User: The target is an acylphosphatase from Methanomicrobiales.

Target sequence: MQVSPDTSQNAGFSRNNATITLKIEISGHVQNIGFRACARKIAVHLGVTGEVMNLAGGAVLITARGEAFVLEKFISMLYGCPRAVIRGIATKEVDTGDFSDFMVRRGLFSK

Starting nanobody, numbered sequentially like the target: EVQLLESGGGLVQAGDSLRLSCAASGRTFRFMSMGWFRQAPGKEREFVAAIISVIGITYYADSVKGRFTISRDNAKNTVYLQMNSLKPEDTAIYYCAASHAYTDEGIRSAGGFDYWGQGTQVTVSS

Modelled complex:
């Protein structure tokens, strides 16, 4: 008995290993409650690099770099930050962000 | 840029089930909130169901609650609408919708979604 090889084989390789950078804008009750420190703790635990800062108007902006699956987990864990109430999230993939760590930054244009 | 393509519509009898699929482009699908809307002839487009990104909380119009289920498969970049116990009143063009953003106020509204598919017809006969 002879079996021919299947030439229709899917390559099987996934793009899920790609490292991406997301801008993540979080709205709700998220400033002045320790949220940025919570985000950094989660990021360090997961190996996510980037930064977090408060925005004028009350939102928090996170720039986060990692594999997509890891970034999904990162976002899910933000919902568990104490005192935080997340009422909205906006994400955008960006090309920037060679980060060696994850930093809390001041969201000041006045420096 | 996100492109959405619905499939799975058709003609069925009252009481039947259908499953709609919506294939999405792009590598950030898992971070998008997804919705289904429908429009019957002569009526405004109405909300059917939504699933928010990441934590996966779902929302349903009262008219479909208990009969329809929204779900997603991030590995396949696909969102589904399982429609059970179909009624003639469910006859409509069904549209898949997507957004990079989610808010509590916007998730049930067409204005909360930026990308739309072409629609798939569902017809339920008596």
């Amino acid at each position: 008995m002879q079996v021919s090889p299947d030439t229709s084989q899917n390559a099987g390789f996934s793009r899920n290993n790609a490292t991406i950078t997301l801008k993540i804008e979080i709205s709700g009750h998220v400033q002045n409650i320790g949220f940025r420190a919570c985000a950094r703790k989660i990021a360090v635990h997961l190996g996510v690099t980037g930064e977090v800062m408060n925005l004028a108007g009350g939102a928090v902006l996170i720039t986060a770099r990692g594999e997509a699956f890891v970034l999904e987990k990162f976002i899910s864990m933000l919902y568990g930050c104490p005192r935080a109430v997340i009422r909205g999230i906006a994400t955008k993939e960006v090309d920037t962000g060679d980060f060696s760590d994850f930093m809390v930054r001041r969201g000041l244009f006045s420096k | 840029e996100v492109q959405l393509l619905e499939s799975g519509g058709g003609l069925v009898q009252a009481g039947d089930s259908l499953r709609l699929s919506c294939a999405a482009s792009g590598r950030t699908f898992r971070f998008m909130s997804m919705g289904w809307f429908r429009q019957a002839p002569g009526k405004e487009r109405e909300f059917v169901a939504a699933i928010i990104s990441v934590i996966g909380i779902t929302y349903y119009a009262d008219s479909v609650k208990g009969r329809f289920t929204i779900s997603r498969d991030n590995a396949k970049n696909t969102v589904y609408l399982q429609m059970n116990s179909l009624k003639p009143e469910d006859t409509a063009i069904y549209y898949c919708a997507a957004s990079h953003a989610y808010t509590d106020e916007g998730i049930r509204s067409a204005g909360g979604f930026d990308y739309w598919g072409q629609g798939t017809q569902v017809t339920v006969s008596s």

All structures and binding effects discussed here are computed predictions rather than measurements.

In the first round, are F31W and Y102R together likely to reinforce the interaction?

Advisor: No, they likely undermine it severely. The binder's F31, in CDR1, nestles among target L22, A68, L71, E72, I75 and T91. Its Y102, in CDR3, rests on target G88 and forms a backbone hydrogen bond with I89. The variant has no reliable modelled pose, so neither substitution can be singled out.

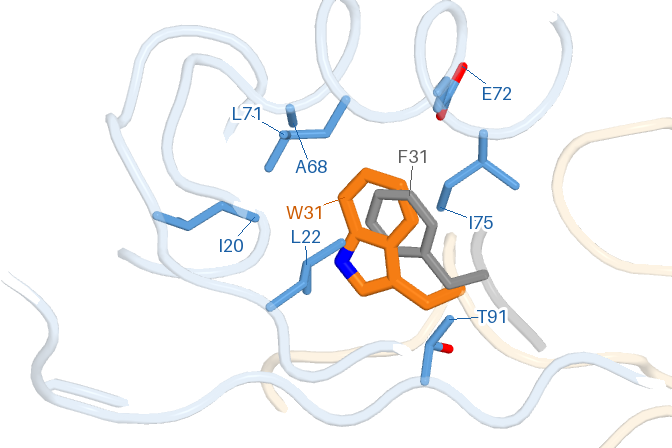
F31W near target L22, L71 and I75, with the old side chain gray, the new one orange and target residues blue. Each close-up shows one of several predicted models, with close polar atoms joined by dashes; the discussion ignores those that don't recur across predictions.

User: How would you sum up the predicted effect of R27F with V54I?

Advisor: A steep decline. In CDR1, R27 lies against target I20 and forms a salt bridge with E93, whereas F27 makes no lasting contact. In CDR2, I54 touches target E72, I75 and S76, just as valine does. Binder R30 gains a hydrogen bond to target N16, while binder F31 loses target T91. The missing salt bridge is a plausible cause, but the pair leaves that unproven.

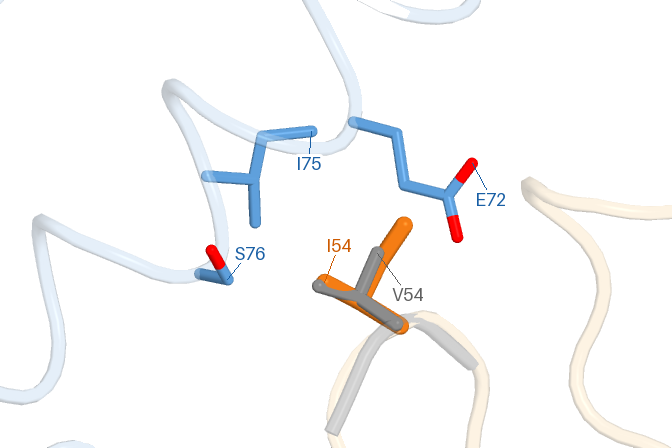
V54I beside target E72, I75 and S76.

User: If the binder carried H100M, would predicted binding get stronger?

Advisor: No, it would stay about the same. This CDR3 residue pairs with target T91 backbone to backbone, which methionine also allows. M100 adds packing and further hydrogen bonding to T91, while binder F31 loses touch with that residue. The backbone pairing probably matters more than the side chain.

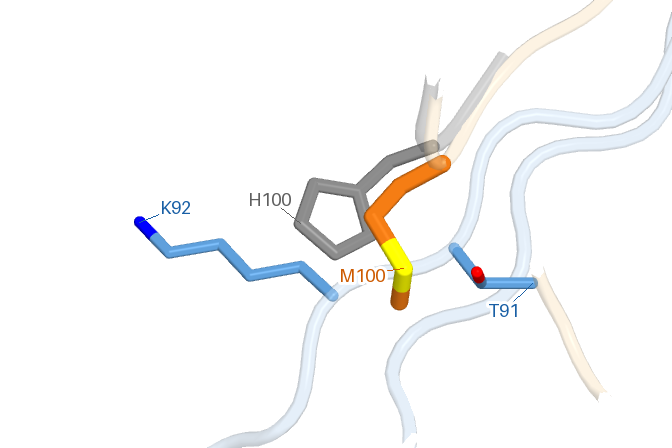
H100M beside target T91 and K92.

User: Is modelled binding better after V54F, or not?

Advisor: Not better; it's worse. The ring keeps valine's contacts with target E72, I75 and S76 and reaches I89, but binder F31 no longer touches target I75. Extra bulk against this helix may disturb the neighbouring phenylalanine's fit.

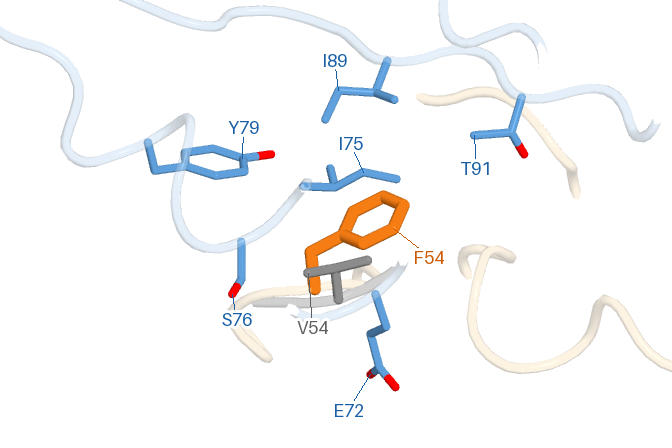
V54F with target E72, I75, S76 and I89.

User: Is A101P likely to harm binding?

Advisor: Yes, likely very harmful. The binder's A101 sits against target A90, and with proline no dependable pose emerges. Binder residues 100 and 102 both hydrogen-bond to the backbone of a target strand, so a rigid ring between them may prevent the shape that pairing needs.

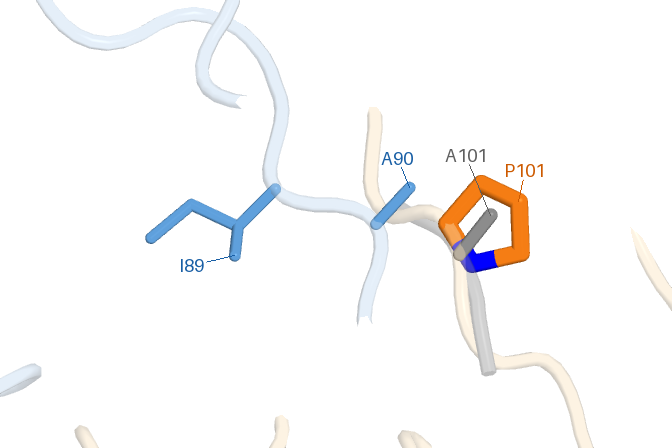
A101P next to target I89 and A90.

User: Is Y102D a predicted gain, loss or neutral change?

Advisor: A large loss. Aspartate keeps the backbone pairing with target I89 and adds packing and a side-chain hydrogen bond there. However, tyrosine's contact with target G88 disappears, and binder D104 loses its backbone bond and packing with target R87. A broad ring may be needed to hold this stretch of CDR3 against the strand.

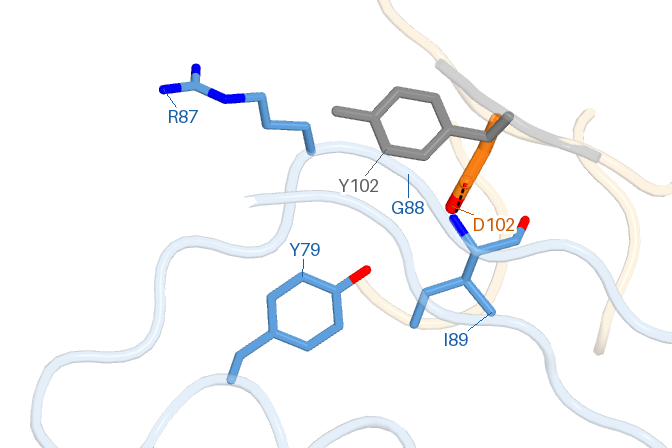
Y102D with target R87, G88 and I89.

User: Is Y102W likely to reinforce the interaction?

Advisor: Yes, it likely does, and this variant becomes the running best. Tyrosine packs only against target G88, while tryptophan spreads across R87, G88 and I89 and keeps the backbone bond to I89. Glycine has no side chain, so it leaves an exposed, flat stretch that plausibly suits a larger ring.

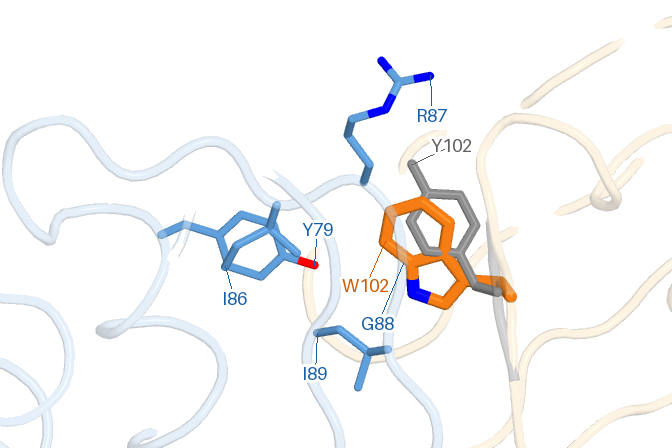
Y102W with target R87, G88 and I89.

User: With W102 carried forward, what is the expected consequence of R30T?

Advisor: Essentially none. In the running best, R30 of CDR1 hydrogen-bonds to target N16, leans on A68, F69 and E72, and forms a salt bridge with E72. Threonine retains only a hydrogen bond to E72. Arginine's contacts may be worth little because they compete with water and restrain a flexible side chain.

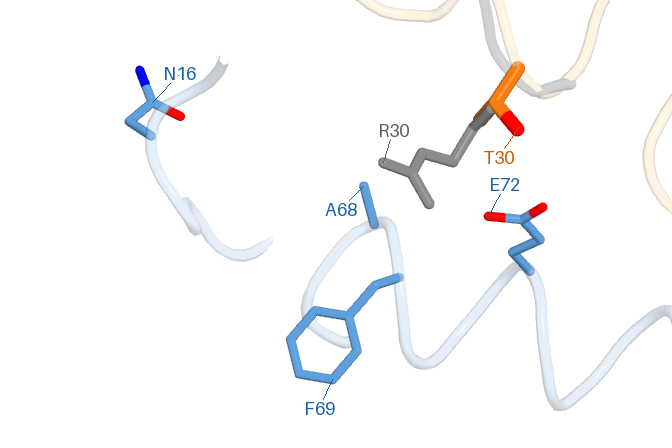
R30T near target N16, A68, F69 and E72.

User: Would T103E make predicted binding stronger?

Advisor: No, it would weaken instead. Both threonine and glutamate at this CDR3 position only graze target R87 and G88, and no salt bridge forms despite the nearby arginine. The contacts don't explain the decline.

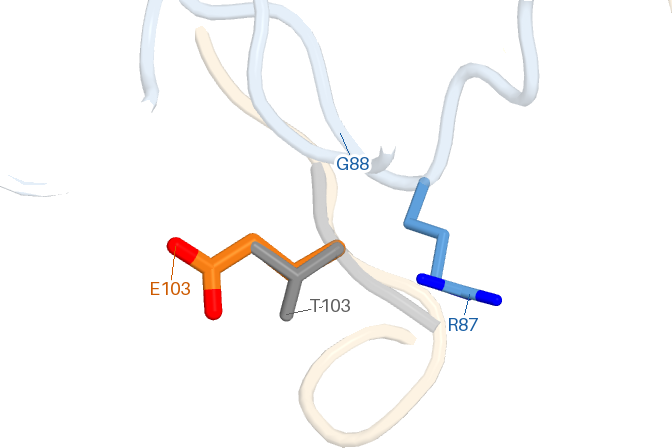
T103E near target R87 and G88.

User: Is binding expected to be better after R30Q?

Advisor: Not better; about unchanged. Glutamine rests against target E72, giving up the salt bridge and arginine's contacts with N16, A68 and F69. As with threonine, the positive charge appears dispensable.

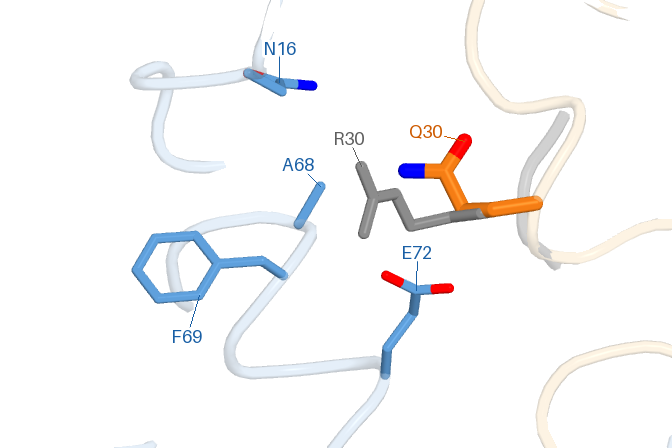
R30Q near target N16, A68, F69 and E72.

User: Is D104Q likely to be harmful?

Advisor: No, likely neutral. In the running best, D104 of CDR3 meets target R87 through a backbone hydrogen bond, packing and a salt bridge. Glutamine drops the salt bridge and keeps the rest, suggesting that the charge pair contributes little.

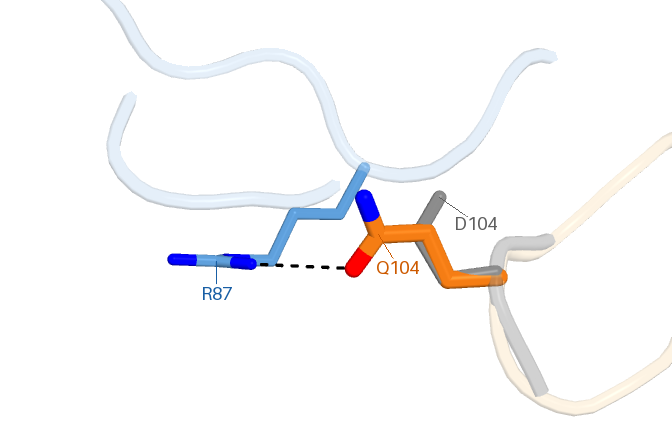
D104Q beside target R87.

User: How would you label the predicted effect of R30I: gain, loss or neutral?

Advisor: Neutral. Isoleucine touches target A68 and E72, without arginine's salt bridge, its hydrogen bond to N16 or its contact with F69. Charged, polar and hydrophobic side chains all fare similarly here, so the running best keeps R30.

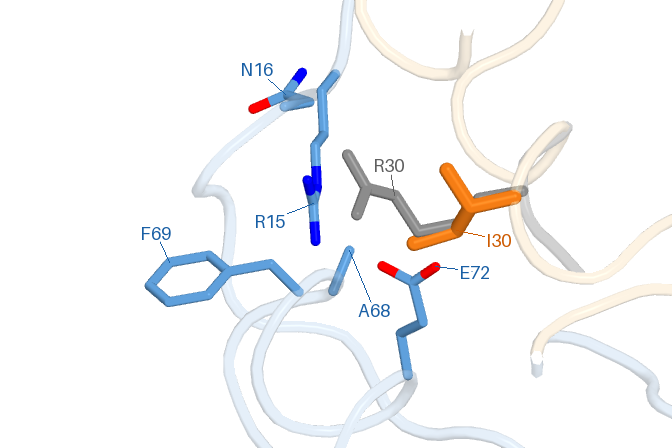
R30I near target N16, A68, F69 and E72.

User: Are S53P and A101G together likely to reinforce the interaction?

Advisor: Yes, likely reinforced, and both join W102 in the new running best. Position 53 in CDR2 makes no persistent target contact as serine or proline. G101 only brushes target I89 and A90, where alanine packs against A90, and the binder shifts its pose. Proline might stiffen CDR2, and glycine might let CDR3 settle along the strand, but the contacts don't account for the gain and neither substitution is tested alone.

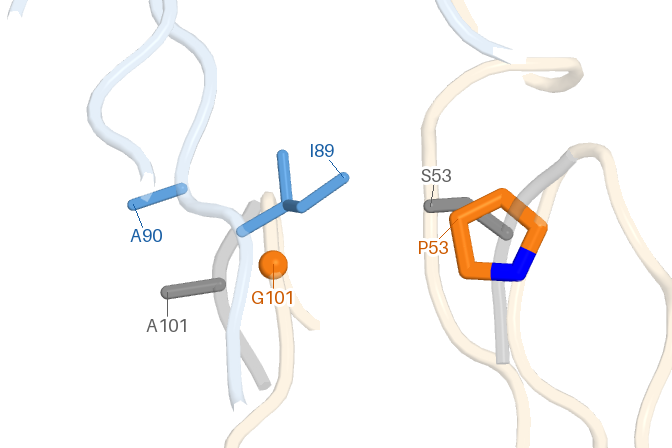
A101G and S53P, with target I89 and A90.

User: On that design, what is the predicted consequence of F31Y with V54Y?

Advisor: A sharp decline. Y31 keeps target L22, A68 and E72, reaches I20 and hydrogen-bonds to the backbone of A68, but loses phenylalanine's contacts with L71 and I75. Y54 adds target I89 to valine's contacts. The pose moves, binder N74 gains a hydrogen bond to target E72, and binder T28 leaves target E93. A hydroxyl may suit the largely hydrophobic pocket around residue 31 poorly, and bulk at 54 is already suspect from V54F, so either could be responsible.

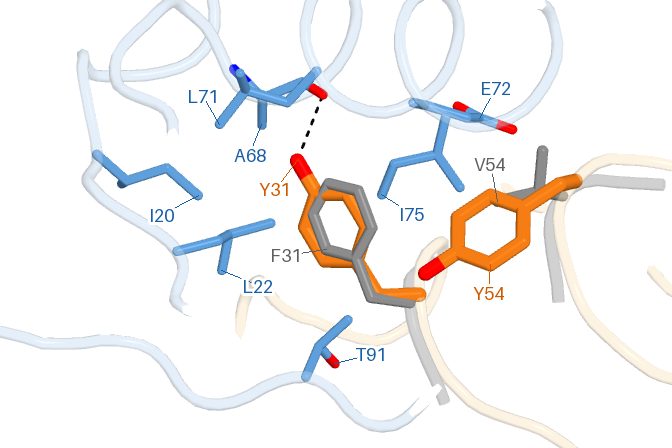
F31Y and V54Y with target L22, A68, L71, E72 and I75.

User: If the binder carried D104Y, would modelled binding get stronger?

Advisor: No, it would stay about level. Tyrosine preserves the backbone bond and packing with target R87, without the salt bridge. As the pose shifts, binder W102 trades packing against target I89 for packing and a hydrogen bond with Y79, and binder H100 loses some hydrogen bonding to target T91. These exchanges may cancel, and position 104 again seems to matter mainly for its backbone.

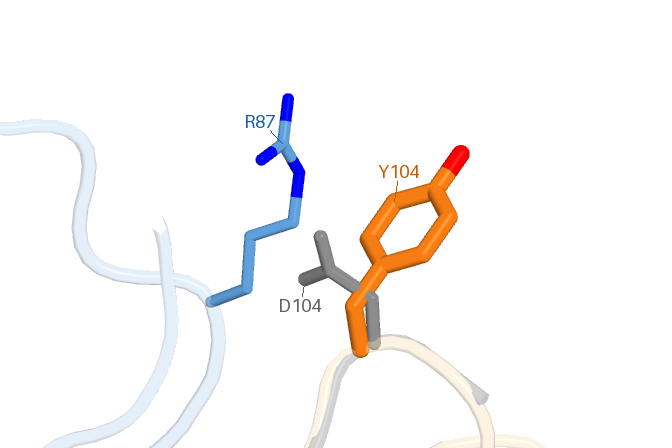
D104Y beside target R87.

User: Is predicted binding better after T103P, or not?

Advisor: No, it's much worse. Threonine's glancing contact with target R87 and G88 vanishes and the pose changes. Binder D104 loses its backbone bond and packing with target R87, and binder H100 loses some hydrogen bonding to target T91. Together with T103E, this suggests that position 103 helps set the loop's shape despite hardly meeting the target.

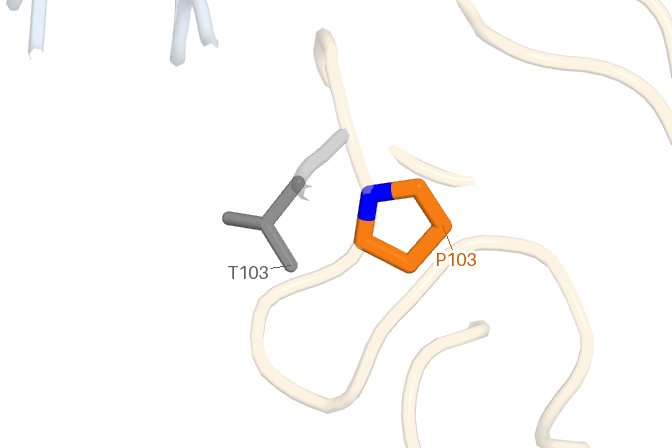
T103P, with the old binder laid onto the new pose and no target residue close enough to draw.

User: Is I51T likely to harm binding?

Advisor: No, likely neutral. Neither isoleucine nor threonine at this CDR2 position stays in contact with the target, so the change to a smaller, polar side chain has little to disturb at the interface. The running best keeps I51.

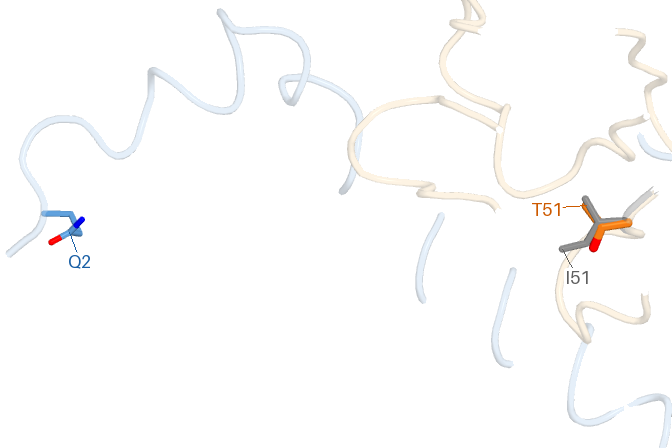
I51T with target Q2.

User: Which design is best overall?

Advisor: The one carrying S53P, A101G and Y102W. It is predicted to bind far better than the starting nanobody, and its interface is modelled with confidence.

Final sequence: EVQLLESGGGLVQAGDSLRLSCAASGRTFRFMSMGWFRQAPGKEREFVAAIIPVIGITYYADSVKGRFTISRDNAKNTVYLQMNSLKPEDTAIYYCAASHGWTDEGIRSAGGFDYWGQGTQVTVSS

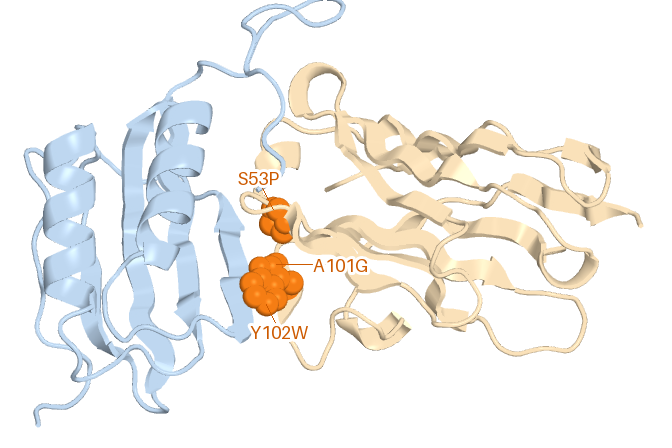
The whole final complex, with the target pale blue, the binder pale orange and the side chains that differ from the start as orange spheres.

User: What does this target want from a binder?

Advisor: The predictions favor a CDR3 that runs along the target's strand, with binder residues 100, 102 and 104 pairing through their backbones with target T91, I89 and R87. Position 102 does best with a large aromatic side chain, tryptophan, and poorly with aspartate. Positions 100 and 104 tolerate the alternatives tried. Between them, the predictions favor threonine at 103 and, in combination with P53, glycine at 101.

Against the target's helix, they favor keeping binder F31 among target L22, A68, L71 and I75, with compact V54 on target I75 and S76 and binder I55 on target Y79. Binder R27 and its salt bridge to target E93 also seem worth retaining, although the substitutions at 27 and 31 are only tested in pairs. The salt bridges from binder positions 30 and 104 appear optional.

The predictions argue against proline at 101 or 103, glutamate at 103 and aromatic bulk at 54. They favor preserving the strand pairing and the fit of F31 over adding contacts that disturb either.